Scientist: A phenylalanine stands out at this site, touched by both helices of our minibinder. It belongs to an RsbT co-antagonist protein RsbRD N-terminal domain-containing protein from Alphaproteobacteria.

The target sequence is: MGNIRSERGLHEIIDRAQLILTSWQAFVEEHPETQLHPLLLSISDEVTDLMAAFYLEASEMAVDHSPVSGLATDMKMVKKDQLM

The starting binder is: METTTDTSDKETLAETIIKLLVDFAATVYDFIIEDGDDDDDDIDEILEELGDLIGTTLEAVVELLDDDS

Structure prediction before any mutation:
């Protein structure tokens, strides 16, 4: 019973992190004004990397609590060096 | 000929940047509170980098709005 709070909290945090990252990319990174300002574009890329790093950290903790770990949590499907 | 970029586009971008950074910072803070663990060095590093980026981003937002004429 006490572990339900921790699992619910992690799931909510992961959902929020994913939504924020997606919104940042769609509304900030791809915004025409951002792309006209090299400094702002550079900062937006650094923020994207930080949001992604946090999302991955929170997601790893959620996998540790999941009994169905062999389904889609290989972490090999997403490599940030592939986006270069 | 016609201007497609005006003050409201820059203000909308600035608003979105601030809102998303605040939401992200709140999410990181909630994670630290929920975890209750002080051994997570990766999260501490993320929090420190977030503080630096907030400062730099706010500076860039101010320049964006000041450059509006």
């Amino acid at each position: 019973m006490g572990n339900i709070r921790s699992e619910r909290g992690l799931h909510e945090i992961i959902d929020r992190a994913q939504l924020i990252l997606t919104s940042w990319q769609a509304f900030v990174e791809e915004h025409p004004e951002t792309q006209l300002h090299p400094l702002l574009l550079s900062i937006s890329d650094e923020v994207t990397d930080l949001m992604a790093a946090f999302y991955l950290e929170a997601s790893e903790m959620a996998v540790d609590h999941s009994p169905v770990s062999g389904l889609a949590t290989d972490m090999k499907m997403v490599k940030k060096d592939q986006l270069m | 000929m016609e201007t497609t970029t005006d003050t409201s586009d820059k203000e909308t971008l600035a608003e979105t940047i601030i809102k998303l950074l605040v939401d992200f910072a709140a999410t990181v803070y909630d994670f630290i509170i929920e975890d209750g663990d002080d051994d997570d060095d990766d999260i501490d590093e993320i929090l420190e980098e977030l503080g630096d980026l907030i400062g730099t981003t706010l500076e860039a937002v101010v320049e964006l709005l000041d450059d509006d004429s």

Colleague: That is target F54, part of a hydrophobic surface bordered by charged residues. Every structure and every effect on binding here comes from a prediction, with nothing measured. Each round edits the parent, the best design so far.

Scientist: Round 1 is L20M/F24V/F31L, in the binder's first helix. L20 touches target S23 and W24, F24 meets target I20, L50, M51 and F54, and F31 lies among target L10, I13, F54, A58 and M61. What happens?

Colleague: It scores far below the parent, with no reliable placement on the target. Shrinking F24 to valine may leave a hollow in the interface, though the edits aren't separated.

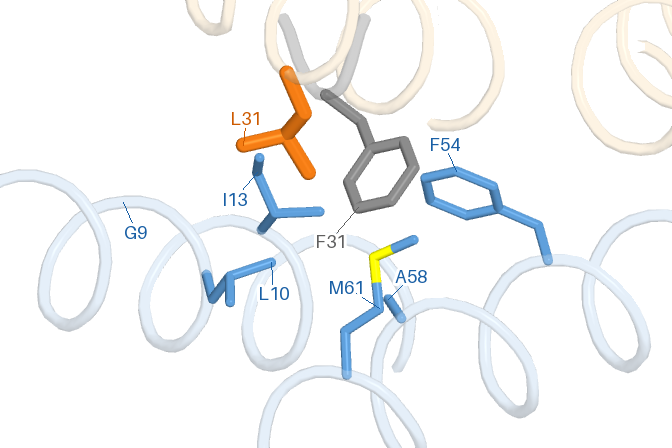
F31L laid onto the parent's pose near target L10, I13 and F54, with the old side chain gray, the new one orange and target residues blue. Dashes in these pictures mark polar contacts in a single prediction; some don't hold up in repeat predictions, and the text doesn't count them.

Scientist: Round 2 is D23L/L64F. D23 touches target I20, and L64, in the second helix, touches target H37.

Colleague: The pair is predicted to be neutral, so the parent stays. L23 still meets I20, and F64 adds target E33 and L40, but the extra contact brings no evident gain.

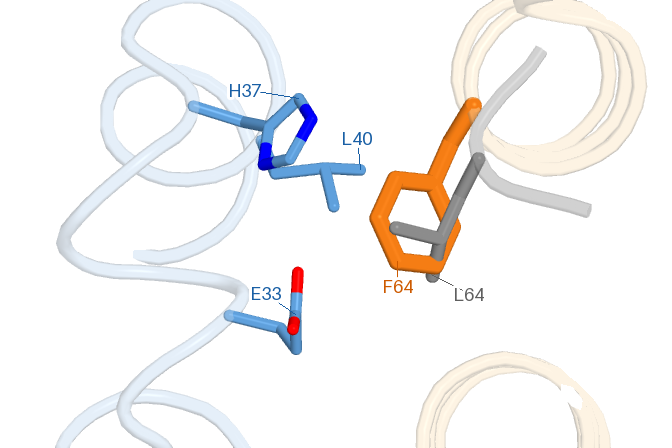
L64F beside target E33, H37 and L40.

Scientist: What about T27E/F31I/I46F in round 3? T27 touches target I13, R16 and F54, F31 fills its hydrophobic patch, and I46 meets target L50 and F54.

Colleague: The modelled interaction gets much weaker. I31 and F46 keep the same neighbours, while E27 forms a salt bridge with target R16 and binder D30 loses its own. Binder I43 also leaves target F54, so the new shapes may disturb nearby packing.

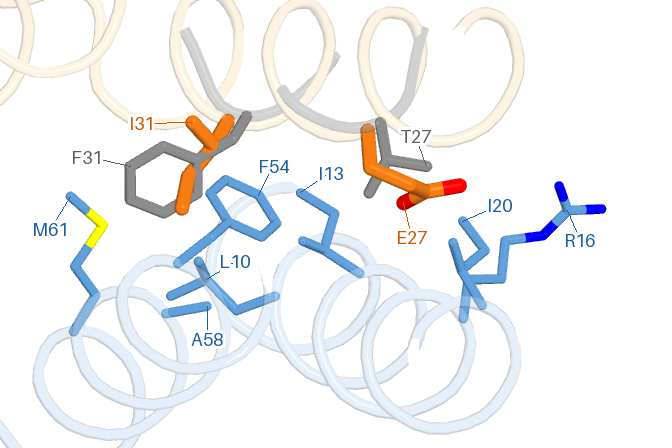
F31I and T27E near target I13, R16 and F54.

Scientist: Round 4 is I17Y/E49F/D67S. I17 nestles against target W24, V28 and L40, E49 touches target L50, and D67, in the tail, grazes target H37.

Colleague: That design is far less likely to bind, by the model, and its position is uncertain. Tyrosine may be too bulky and polar for the space isoleucine fills.

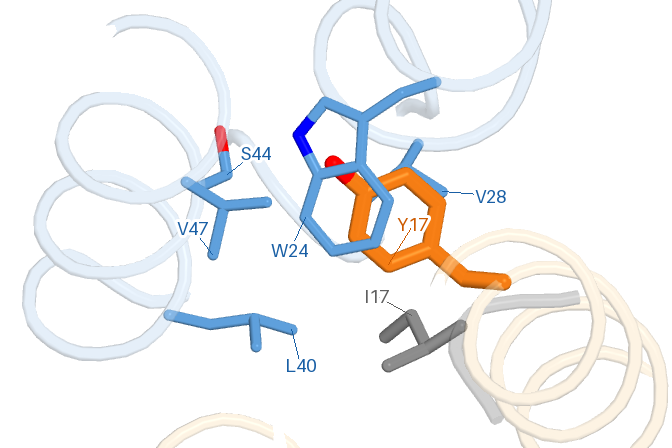
I17Y laid onto the parent's pose beside target W24, V28 and L40.

Scientist: Round 5 brings K10Y/L53R. K10 rests on target E33, and L53 on target E46, V47 and L50.

Colleague: Predicted affinity is much lower, and no dependable complex emerges. Arginine could in principle pair with E46, but putting a charge against V47 and L50 probably costs more.

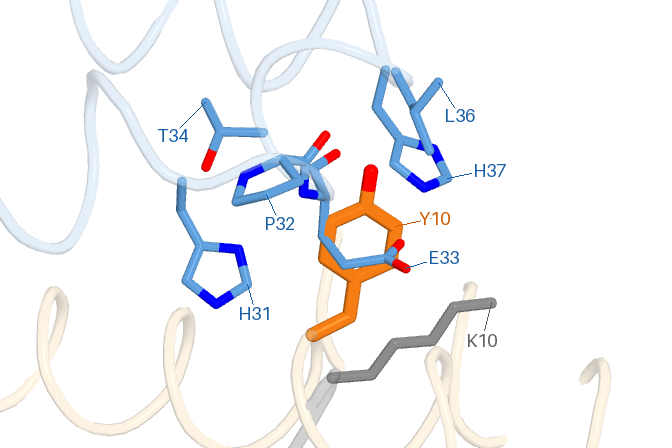
K10Y laid onto the parent's pose near target H31, E33 and T34.

Scientist: Round 6 is D9I/D35M/L64F. At opposite ends of the first helix, D9 brushes target H31 and D35 brushes target M61. L64 touches target H37.

Colleague: This scores above the parent and replaces it. I9 only skims target H31 and E33, M35 settles against target L10 and M61, and F64 again reaches target E33, H37 and L40. Methionine plausibly suits that greasy patch better than aspartate, but the gain belongs to the edits together.

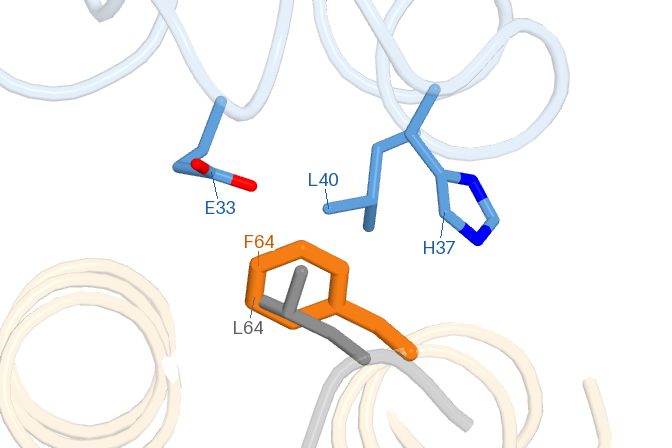
L64F with target E33, H37 and L40 around it.

Scientist: And L53F/A60Y in round 7? Both are in the second helix, L53 against target E46, V47 and L50, and A60 against target L39.

Colleague: It is predicted to be strongly deleterious, with no trustworthy pose. Two added rings may overcrowd this helix face.

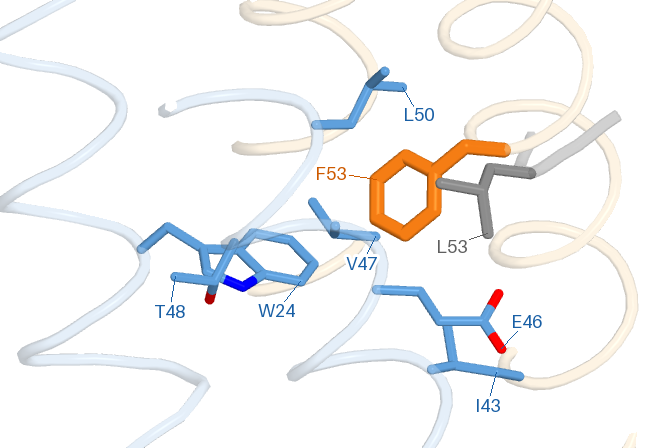
L53F laid onto the parent's pose near target E46, V47 and L50.

Scientist: Round 8 is D23M/D42E. D23 touches target I20, and D42 sits against the like charge of target E57.

Colleague: It scores about level with the parent, which stays. M23 and E42 keep those partners, and position 42 remains acidic, so perhaps too little changes.

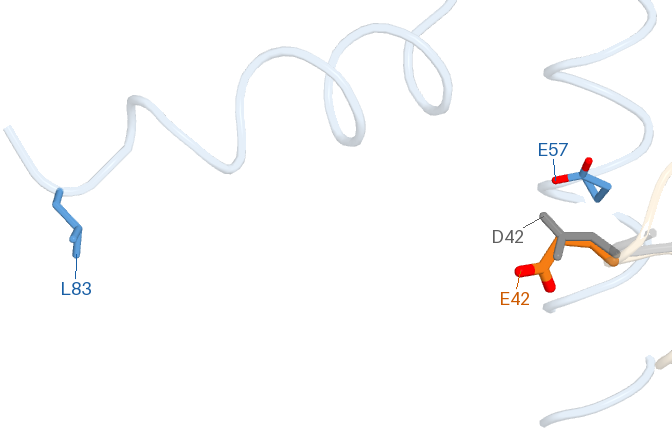
D42E with target E57 and L83.

Scientist: Round 9 is L13F/T16I/F64E. L13 touches target V28, H31 and E33, T16 grazes target F27 and V28, and F64 meets target E33, H37 and L40.

Colleague: Binding is far less likely, by the model, and the binder has no clear placement. E64 might repel target E33 while giving up hydrophobic contact, and F13 could add crowding.

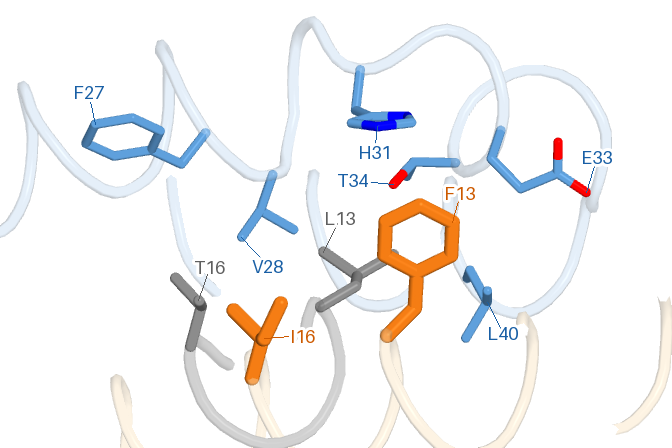
L13F and T16I near target F27, V28, H31 and E33.

Scientist: Round 10 is L20Y/E34F/F64Y. L20 touches target S23 and W24. E34 hydrogen-bonds to the backbone of target S6 and lies along G9, L10 and I13. F64 sits as before.

Colleague: Predicted affinity is about the same, and the edits are dropped. Y20 adds target F27, F34 keeps its neighbours without the hydrogen bond, and Y64 forms one with target E33. These positions seem to have room for rings.

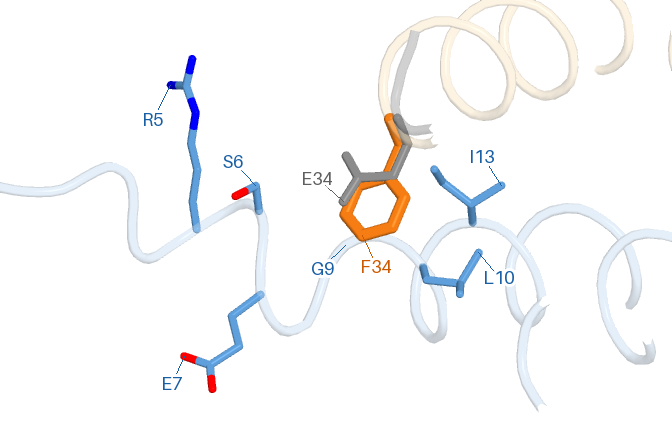
E34F beside target S6, G9, L10 and I13.

Scientist: How does T27K/F31K fare in round 11? T27 now touches target I13, R16 and A17, and F31 occupies the patch around target F54.

Colleague: It scores far below the parent, without a convincing pose. The likely trouble is one positive charge in a hydrophobic patch and another beside R16.

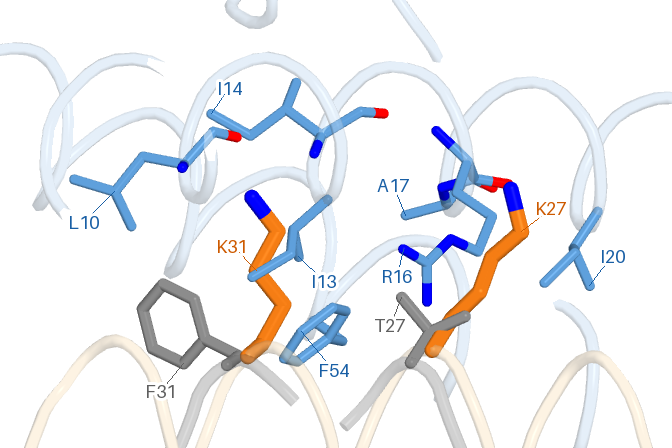
F31K and T27K laid onto the parent's pose near target I13, R16 and F54.

Scientist: Round 12 is L21M/V28Y/L53D. L21 touches target W24 and V47, binder V28 touches target F54, and L53 meets target E46, V47 and L50.

Colleague: The modelled interaction gets far weaker, and the binder shifts. M21 and Y28 keep their partners, but D53 loses target L50 and sits near the negative E46. Repulsion and lost packing probably both contribute.

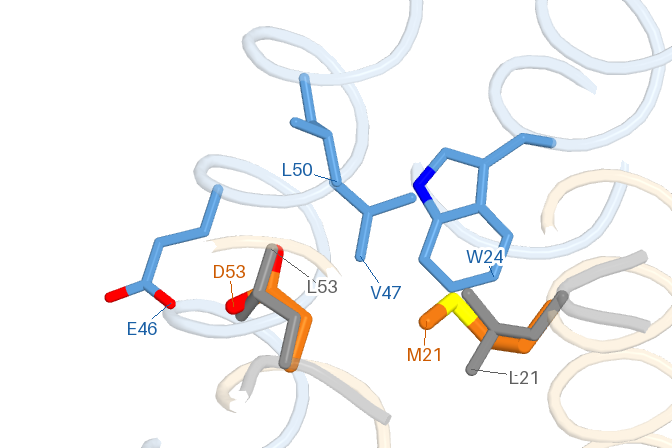
L53D and L21M with target W24, E46, V47 and L50.

Scientist: Round 13 is K10H/L13I/L21Y. K10 grazes target E33, L13 touches target V28, H31 and E33, and L21 lies against target W24 and V47.

Colleague: These are predicted to be strongly deleterious together, leaving no reliable contacts to read. Tyrosine may not fit beside W24, though either other edit could matter.

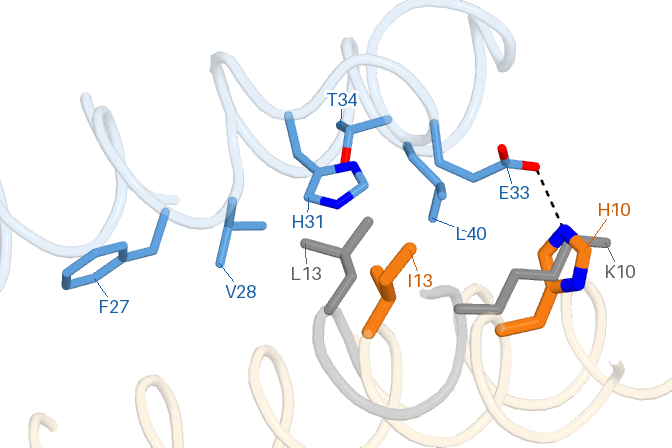
L13I and K10H near target V28, H31 and E33.

Scientist: Round 14 is D6K/D66N, near the binder's two ends. Neither aspartate holds a steady contact with the target.

Colleague: Predicted affinity is higher, and this becomes the parent. K6 forms a salt bridge with target E33, while N66 still has no steady partner. The bridge is the likelier cause, though shedding negative charge may also help against an acidic target.

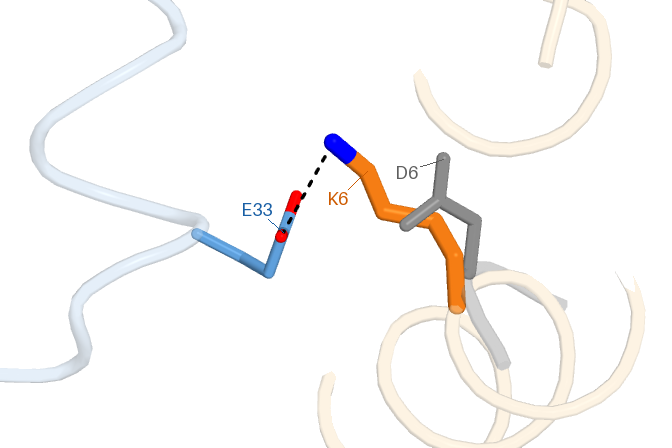
D6K beside target E33.

Scientist: Round 15 is L13F/F24I/I46V. L13 touches target V28, H31, E33 and T34. F24 meets target L50, M51 and F54, and I46 meets target L50, A53 and F54.

Colleague: It scores far below the parent. F13 adds target L40, but I24 loses target L50 and F54, V46 also loses L50, and the K6 bridge disappears. As in round 1, smaller central side chains may underfill the interface.

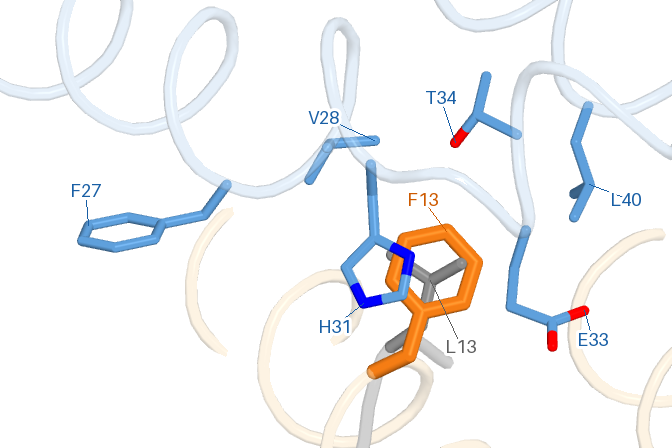
L13F among target V28, H31, E33, T34 and L40.

Scientist: Round 16 is D38E/D42K/T56R. D38, in the connecting loop, grazes target H65, D42 lies against target E57, and T56 touches target I43.

Colleague: The modelled interaction gets stronger, and all three carry forward. E38 hydrogen-bonds to H65, K42 removes a like-charge pairing with E57, and R56 keeps I43 while forming a salt bridge with target E46. Better charge matching at the rim probably helps.

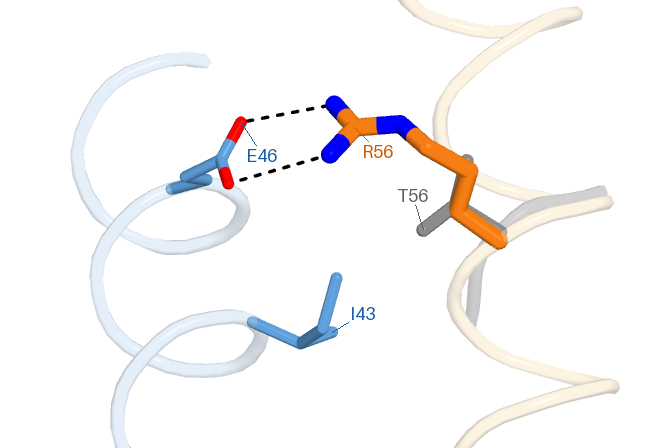
T56R beside target I43 and E46.

Scientist: Round 17 is F31L/D44I/R56T. F31 sits in its usual patch, D44 has no steady target contact, and R56 holds target I43 and E46.

Colleague: The set is predicted to be neutral, so the parent stays. L31 keeps the patch except for target L10, and T56 loses the bridge and only brushes I43. That suggests the bridge alone doesn't explain round 16, nor F31L round 1.

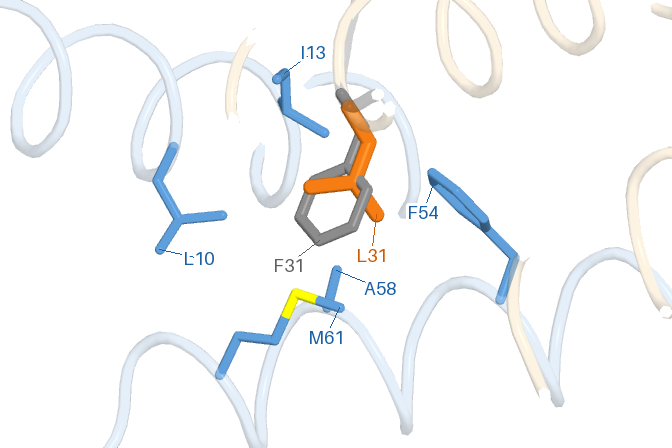
F31L among target L10, I13, F54, A58 and M61.

Scientist: Which design comes out best?

Colleague: The one from round 16, carrying D6K/D9I/D35M/D38E/D42K/T56R/L64F/D66N. It scores far above the start, with a confidently predicted interface.

Its sequence is: METTTKTSIKETLAETIIKLLVDFAATVYDFIIEMGDEDDDKIDEILEELGDLIGRTLEAVVEFLNDDS

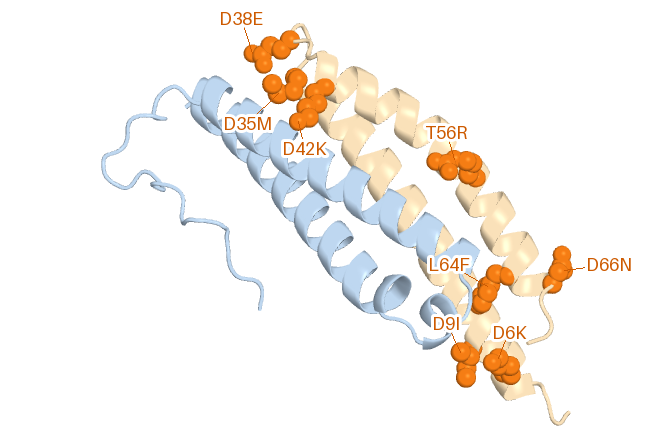
The whole final complex, with the target pale blue, the binder pale orange and side chains that differ from the start as orange spheres.

Scientist: So what does this target want from a binder?

Colleague: The predictions favor a closely fitted hydrophobic centre, though grouped edits leave each position's role an inference. That means aliphatic binder residues at 13, 17, 21 and 53 along target V28, W24 and V47, with binder F24 and I46 over target L50 and F54. Binder position 31 takes phenylalanine or leucine, with methionine at 35 near target L10 and M61.

At the rim, they favor positive binder residues at 6 and 42, and optionally 56, facing target E33, E57 and E46, plus glutamate at 38 reaching target H65. They disfavor charges at binder 27, 31 or 53, smaller side chains at 24, and aromatic rings at 13, 17, 21 or 53.